Substitutions in a nanobody against a winged helix-turn-helix protein

The target is a winged helix-turn-helix domain-containing protein from Oceanospirillaceae, possibly just one domain of it.

Target sequence: MKGMKHPNTSTAQRERFLTSLESAGGRGISTLEARNLLDILHPSGRIKELREQGYEITTIWSREQTATREHRVARYVLISESDCDAC

Starting nanobody, numbered sequentially along its chain: QVQLQESGGGSVQPGGSLTLSCAASGYTYITISRGWFRQAPGKENEGVAAINYDGDRITYADSVKGRFTISRDNAKDTVYLRMNSLKPEDTAIYYCASLGRSLTTGRYGLYWGQGTQVTVSS

In silico complex, binder last:
Amino acid sequence: MKGMKHPNTSTAQRERFLTSLESAGGRGISTLEARNLLDILHPSGRIKELREQGYEITTIWSREQTATREHRVARYVLISESDCDAC
Amino acid sequence: QVQLQESGGGSVQPGGSLTLSCAASGYTYITISRGWFRQAPGKENEGVAAINYDGDRITYADSVKGRFTISRDNAKDTVYLRMNSLKPEDTAIYYCASLGRSLTTGRYGLYWGQGTQVTVSS
């Protein structure tokens, strides 16, 4: 039997992403975590859709120490009303 | 809420082996996807290995393929990382991570352990 049993529509991915961002708090969720653990192949697209729905989500970029190149890893953090009081 | 406890870290010589374990416990949750991530000094957090609930979709970082094996025992709600042929560049804090799903609400949450140190030096 195939290993994925829950729905993986874009709607299901957004719901899973959103509740996981809520549980992660200020730590956020990286693209690696979203792909490997949340089964979300294109996290940036789901984040764009969540932003369009009105969620305030900040992208934090991590860079490799190597000076020449990188693959950057995005980390997404959901901003709550209390976190945004300074805005 | 899922609580994760890593164990099995320690110091080992190059070429040695270690097996990490991560047991999940908590309220009315089931762990779906499980994985290992690591962070070495001065480096970014790196995905090491991940496994889905049924164990039929497994991913590894290229740097560990052929040396590390992820497995899980759903009856014990535990995920393992068997690490063979260890190298100094494998030195890092290893974190267990799990996607939990509430059995009462169906909501998902992503959870992390506190980390366990693995040191590979001669």

Every structure and binding outcome here is a computed prediction, not a measurement.

The starting binder is the current lead. Its I32 in CDR1 grazes target H6, D54 in CDR2 rests against target G3, and G100 in CDR3 has no steady contact. After I32→L, D54→G and G100→S, how well does it bind? Probably far less well. No reliable pose emerges, and the cause cannot be assigned to one substitution. The lead stays, as it does whenever a step fails to improve on it.

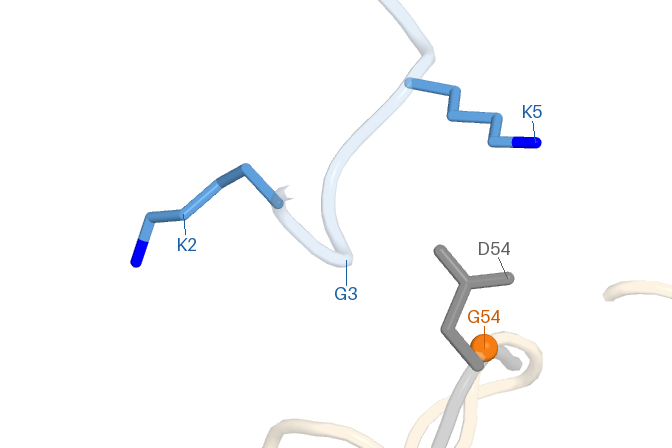
Binder D54→G overlaid on the earlier pose near target K2, G3 and K5, with the old side chain gray, the new one orange and target residues blue. Here and below, any dashes link polar atoms that lie close in one sampled model; the text goes by what most predictions agree on, which may be fewer bonds.

Binder S33 in CDR1 packs against target L37 and hydrogen-bonds to its backbone. Does predicted binding get better or worse with S33→V? Far worse, most likely. The model cannot place this variant confidently. Valine is branched and has no hydroxyl, so it may both crowd the site and forfeit the hydrogen bond.

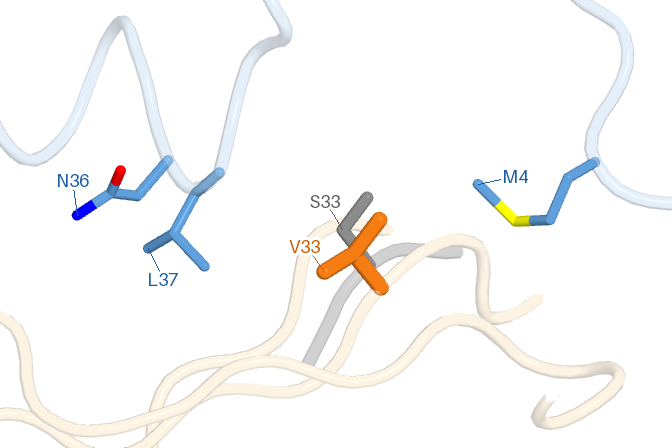
Binder S33→V with target M4, N36 and L37.

How would you rate S33→L, at that same contact with target L37: helps, hurts or neutral? It is predicted to hurt badly, again leaving no dependable pose. Extra hydrophobic surface apparently cannot replace a small polar side chain here.

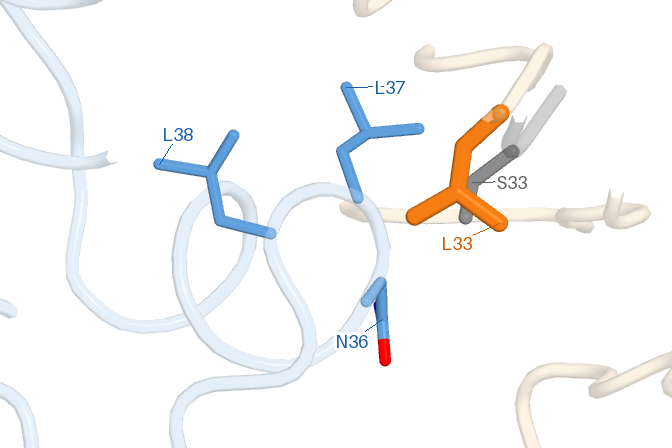
Binder S33→L with target N36, L37 and L38.

Binder R34 in CDR1 only brushes target L37, as T59 in CDR2 does target N36, and G109 in CDR3 does target S20 and S23. With R34→M, T59→V and G109→T, does the binder hold on any differently? Yes, it is expected to hold on better, and this becomes the current lead. M34 and V59 remain marginal, but T109 packs against and hydrogen-bonds to target S23, and binder Y108 gains a backbone hydrogen bond to that serine. This polar pairing plausibly helps, though the three substitutions are not separated.

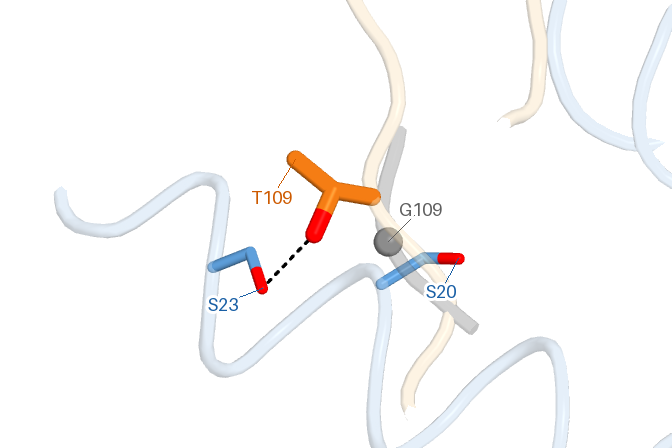
Binder G109→T with target S20 and S23.

In the lead, D54 grazes target M1 and M4, and R57 in CDR2 forms a salt bridge with target D39. Binder Y108 lies against target R16, its backbone hydrogen-bonded to target T19 and S23. Is D54→N with R57→L and Y108→R an upgrade? No, it is a large predicted downgrade, with no settled pose. Losing the salt bridge and putting a positive charge beside target R16 could each contribute.

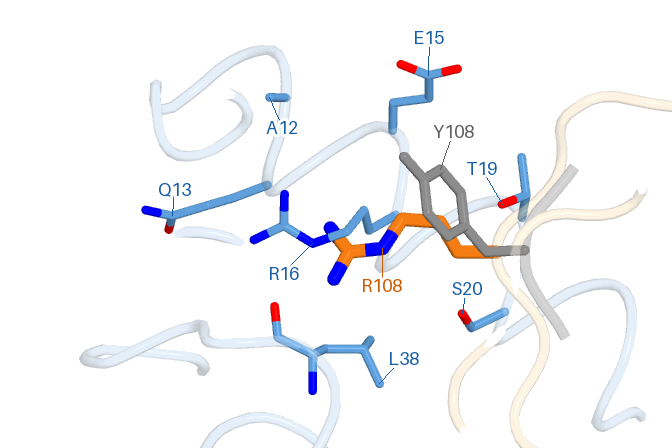
Binder Y108→R overlaid on the earlier pose near target R16, T19 and S20.

Binder S33 bonds to target L37, V59 skims target N36, and R107 in CDR3 leans on target T19. After S33→W, V59→N and R107→L, how well does the binder bind? Probably less well. It docks differently: W33 meets target G25, G26 and D83, N59 hydrogen-bonds to target R27 and the S23 backbone, and L107 has no steady partner. Tryptophan may be too large for the original site.

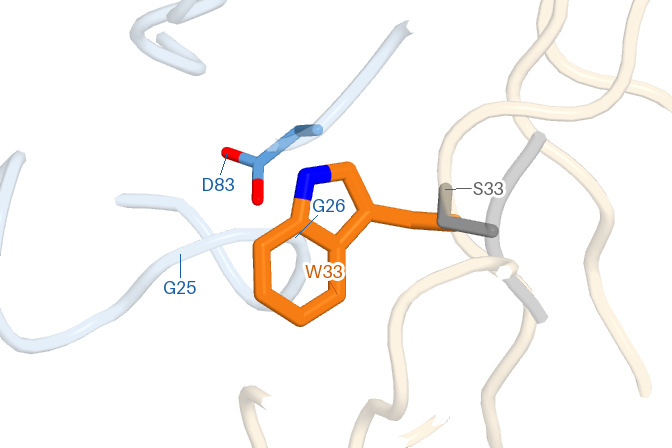
Binder S33→W with target G25, G26 and D83, the old binder overlaid on the new pose.

Binder I30 in CDR1 has no steady contact, T109 bonds to target S23, and L110 in CDR3 packs against target I29, E33, L37 and L38. With I30→R, T109→D and L110→S, does the grip on the target tighten or loosen? It is predicted to loosen greatly, and no trustworthy pose remains. Serine would leave a largely hydrophobic patch poorly covered, one possible cause among the three.

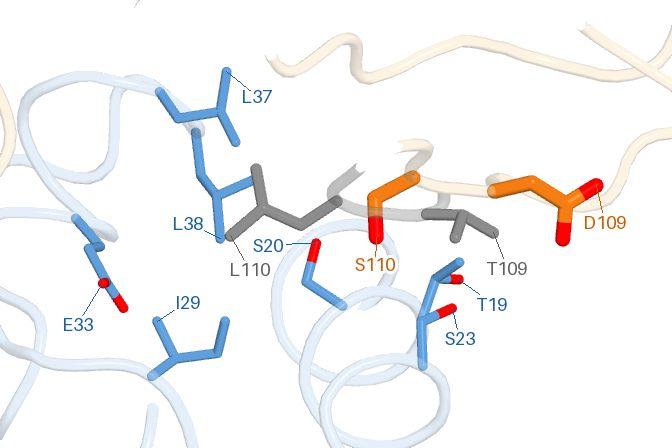
Binder L110→S and T109→D with target S23, I29, L37 and L38.

What about L110→I alone, against that same target patch: does it help, hurt or do neither? It is predicted to help, and joins the current lead. I110 keeps target I29, L37 and L38 but no longer touches E33. Branching closer to the backbone may suit the patch or steady the loop.

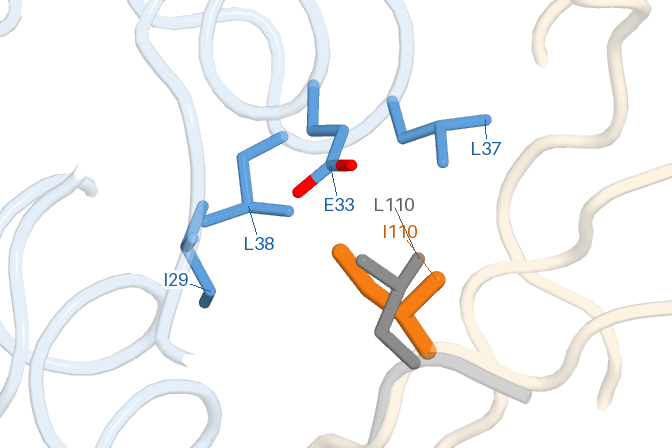
Binder L110→I with target I29, E33, L37 and L38.

Binder G35 in CDR1 lightly touches target L37, Y53 in CDR2 has no steady partner, and R107 rests on target T19. If we swap in G35→N, Y53→L and R107→L, does the hold change? Yes, the modelled hold is far weaker, with no convincing pose. One possibility is that there is little room for a side chain at binder position 35.

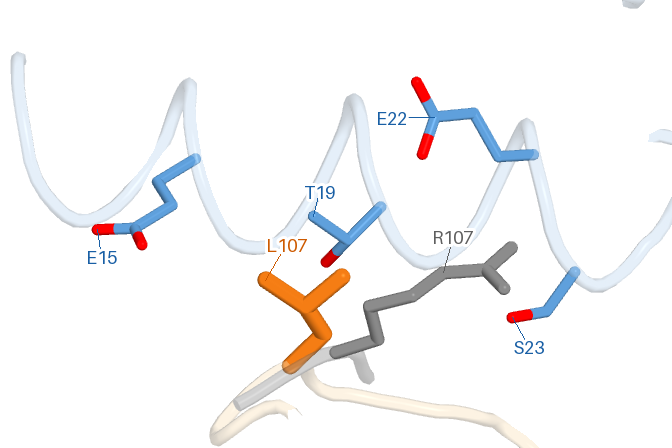
Binder R107→L with target E15, T19, E22 and S23.

Binder A50 in CDR2 sits against target N36, Y53 has no steady contact, and R101 in CDR3 makes a salt bridge with target E15. Is A50→L with Y53→F and R101→K an upgrade? No, it is computed to be a steep downgrade, and its placement is uncertain. Lysine preserves the charge, so crowding by leucine at target N36 is a reasonable but unproven suspect.

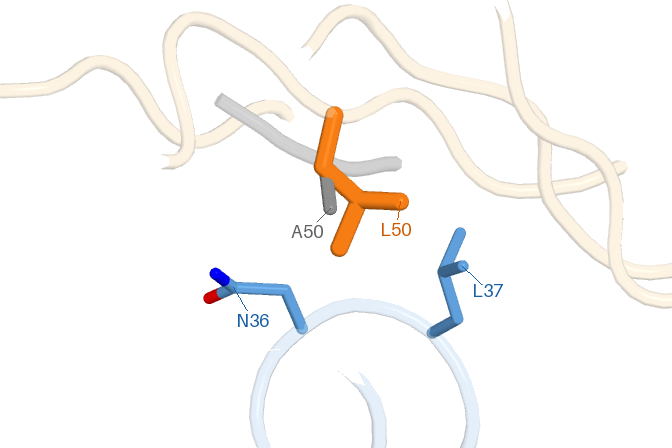
Binder A50→L with target N36 and L37.

Binder T28 in CDR1 has no steady contact, T109 bonds to target S23, and I110 covers target I29, L37 and L38. After T28→S, T109→G and I110→L, how well does the binder bind? Probably far less well. S28 still lacks a partner, L110 regains target E33, and both G109 and binder Y108 lose the hydrogen bonds to target S23. New contacts, including a backbone bond from binder Y108 to target S20, apparently do not compensate. This supports the threonine and isoleucine as a pair.

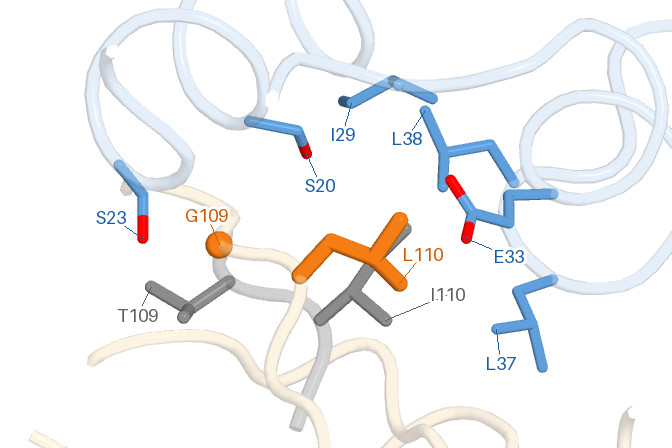
Binder I110→L and T109→G with target S20, S23, I29, E33, L37 and L38.

Binder I30 now just reaches target M4. Does binding get better or worse with I30→Y? Most likely neither, so the lead keeps isoleucine. Y30 makes no steady contact, suggesting that this position contributes little.

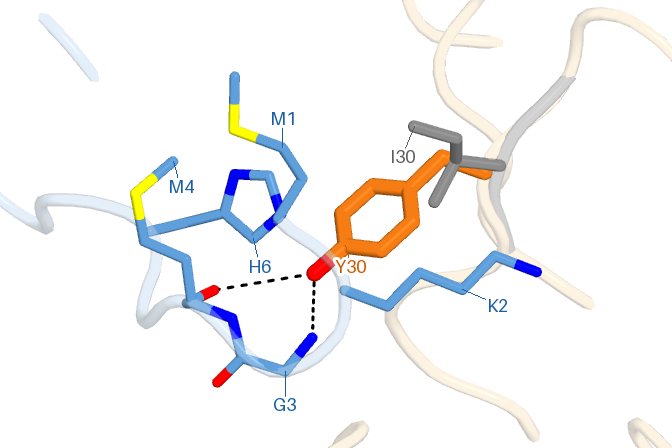
Binder I30→Y with target M1, K2, G3, M4 and H6.

Binder R57 pairs with target D39, L99 in CDR3 packs against target L37 and L38, and T109 bonds to target S23. How do R57→E, L99→I and T109→R rate together? They are predicted to hurt greatly, and no clear pose is found. Glutamate would face the like charge of target D39, though the altered packing at the other two positions may also matter.

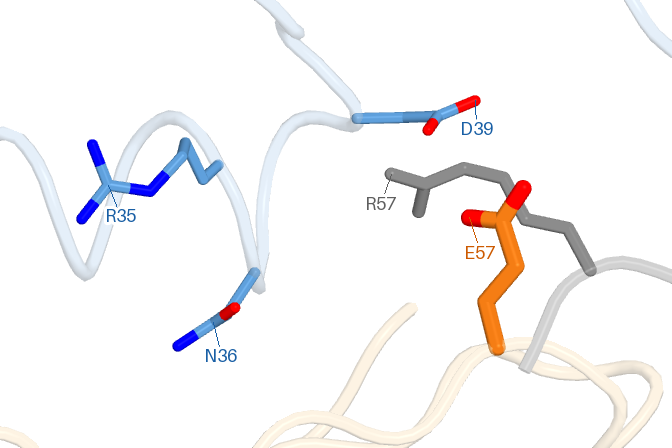
Binder R57→E with target R35, N36 and D39.

Binder Y29 in CDR1 and Y53 have no steady contacts, while R107 lies against target T19. With Y29→E, Y53→R and R107→S, does the binder hold on differently? Yes, it is expected to hold on better, and all three enter the current lead. E29 and R53 still lack steady partners, and S107 only grazes target T19. The contacts do not explain the gain.

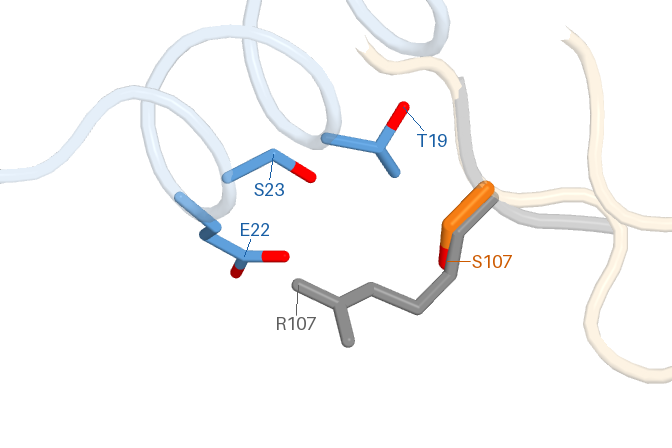
Binder R107→S with target T19, E22 and S23.

Binder S33, A97 in CDR3 and I110 all touch target L37, and I110 also meets target I29 and L38. Is S33→R with A97→S and I110→R an upgrade? No, the prediction is a major downgrade, without a credible pose. Two long, charged side chains and an added hydroxyl probably suit this hydrophobic surface poorly.

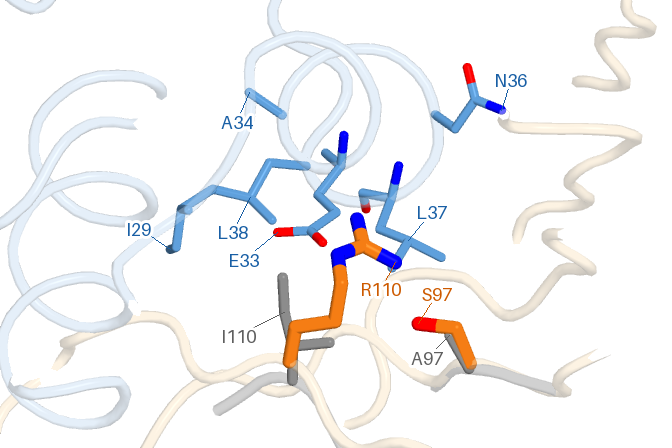
Binder I110→R and A97→S overlaid on the earlier pose near target I29, L37 and L38.

Binder S33 bonds to target L37, which binder M34 brushes. Binder R57 now hydrogen-bonds to the backbone of target R35 and N36 as well as pairing with target D39. After S33→L, M34→F and R57→S, how well does the binder bind? Probably much less well, and it cannot be placed reliably. S33→L was already damaging alone, and serine lacks the reach and charge of R57.

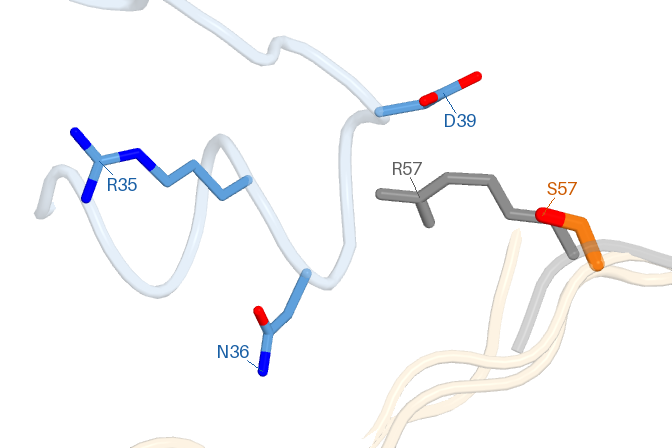
Binder R57→S overlaid on the earlier pose near target R35, N36 and D39.

Binder S33 and L99 both contact target L37, L99 also meets target L38, and T109 bonds to target S23. Does binding get better or worse with S33→G, L99→R and T109→P? Far worse, most likely, with no well-defined pose. Two hydroxyls disappear and a charge arrives beside the target's leucines, any of which could be responsible.

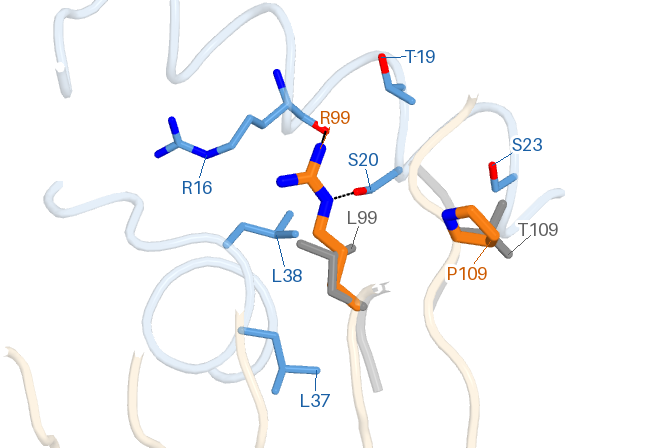
Binder L99→R and T109→P with target S23, L37 and L38.

Binder G35 grazes target L37, D56 in CDR2 forms a salt bridge with target K5, and S107 skims target T19. Do G35→S, D56→E and S107→T help, hurt or do neither? They are predicted to hurt severely, and the pose shifts. S35 packs against target L37 and hydrogen-bonds to target N36, while T107 brushes target T19 and S23. E56 loses the salt bridge and only skims target K2 and G3. The new hydrogen bond may come at the expense of the overall fit.

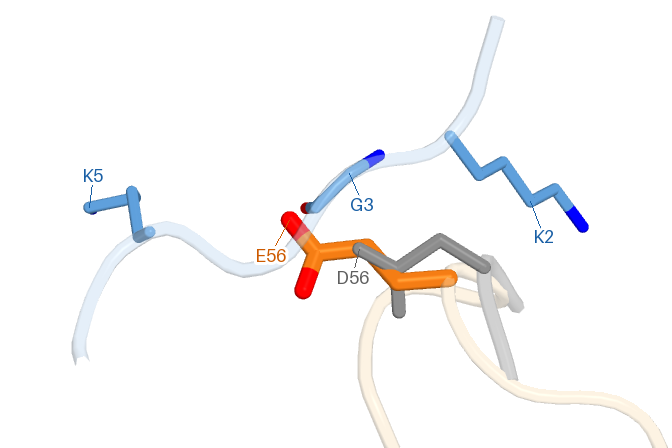
Binder D56→E with target K2, G3 and K5.

The best design carries Y29→E, R34→M, Y53→R, T59→V, R107→S, G109→T and L110→I. It is predicted to bind far better than the start, with a confidently modelled interface.

Final sequence: QVQLQESGGGSVQPGGSLTLSCAASGYTEITISMGWFRQAPGKENEGVAAINRDGDRIVYADSVKGRFTISRDNAKDTVYLRMNSLKPEDTAIYYCASLGRSLTTGSYTIYWGQGTQVTVSS

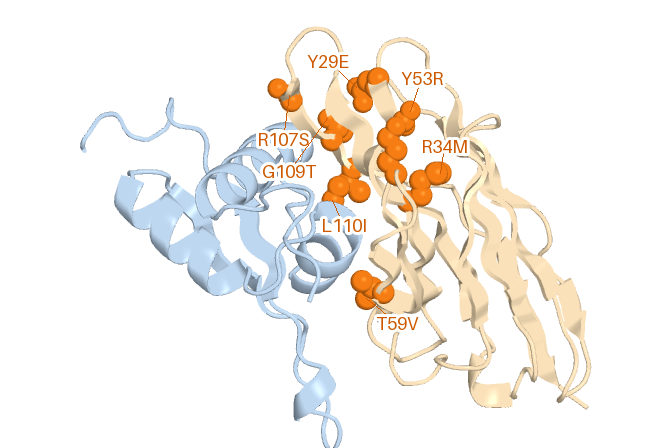
The final complex, with the target pale blue, the binder pale orange and side chains that differ from the start as orange spheres.

The predictions favor a close hydrophobic fit around target L37, L38 and I29, supplied by binder F37, A97, L99 and I110, with isoleucine preferred over leucine at 110. Beside these, they favor a small hydrogen-bonding serine at binder 33, and probably little bulk at 35 and 50. Binder W112 adds packing against target R27 and E33.

The favored polar contacts are binder T109 and the Y108 backbone with target S23, binder R57 with target D39, and binder D56 with target K5. The predictions argue against enlarging binder S33, putting charged or polar side chains on the leucine patch, or giving up those salt bridges. Only the preferences at binder 33 and 110 rest on single substitutions, so the others are less certain.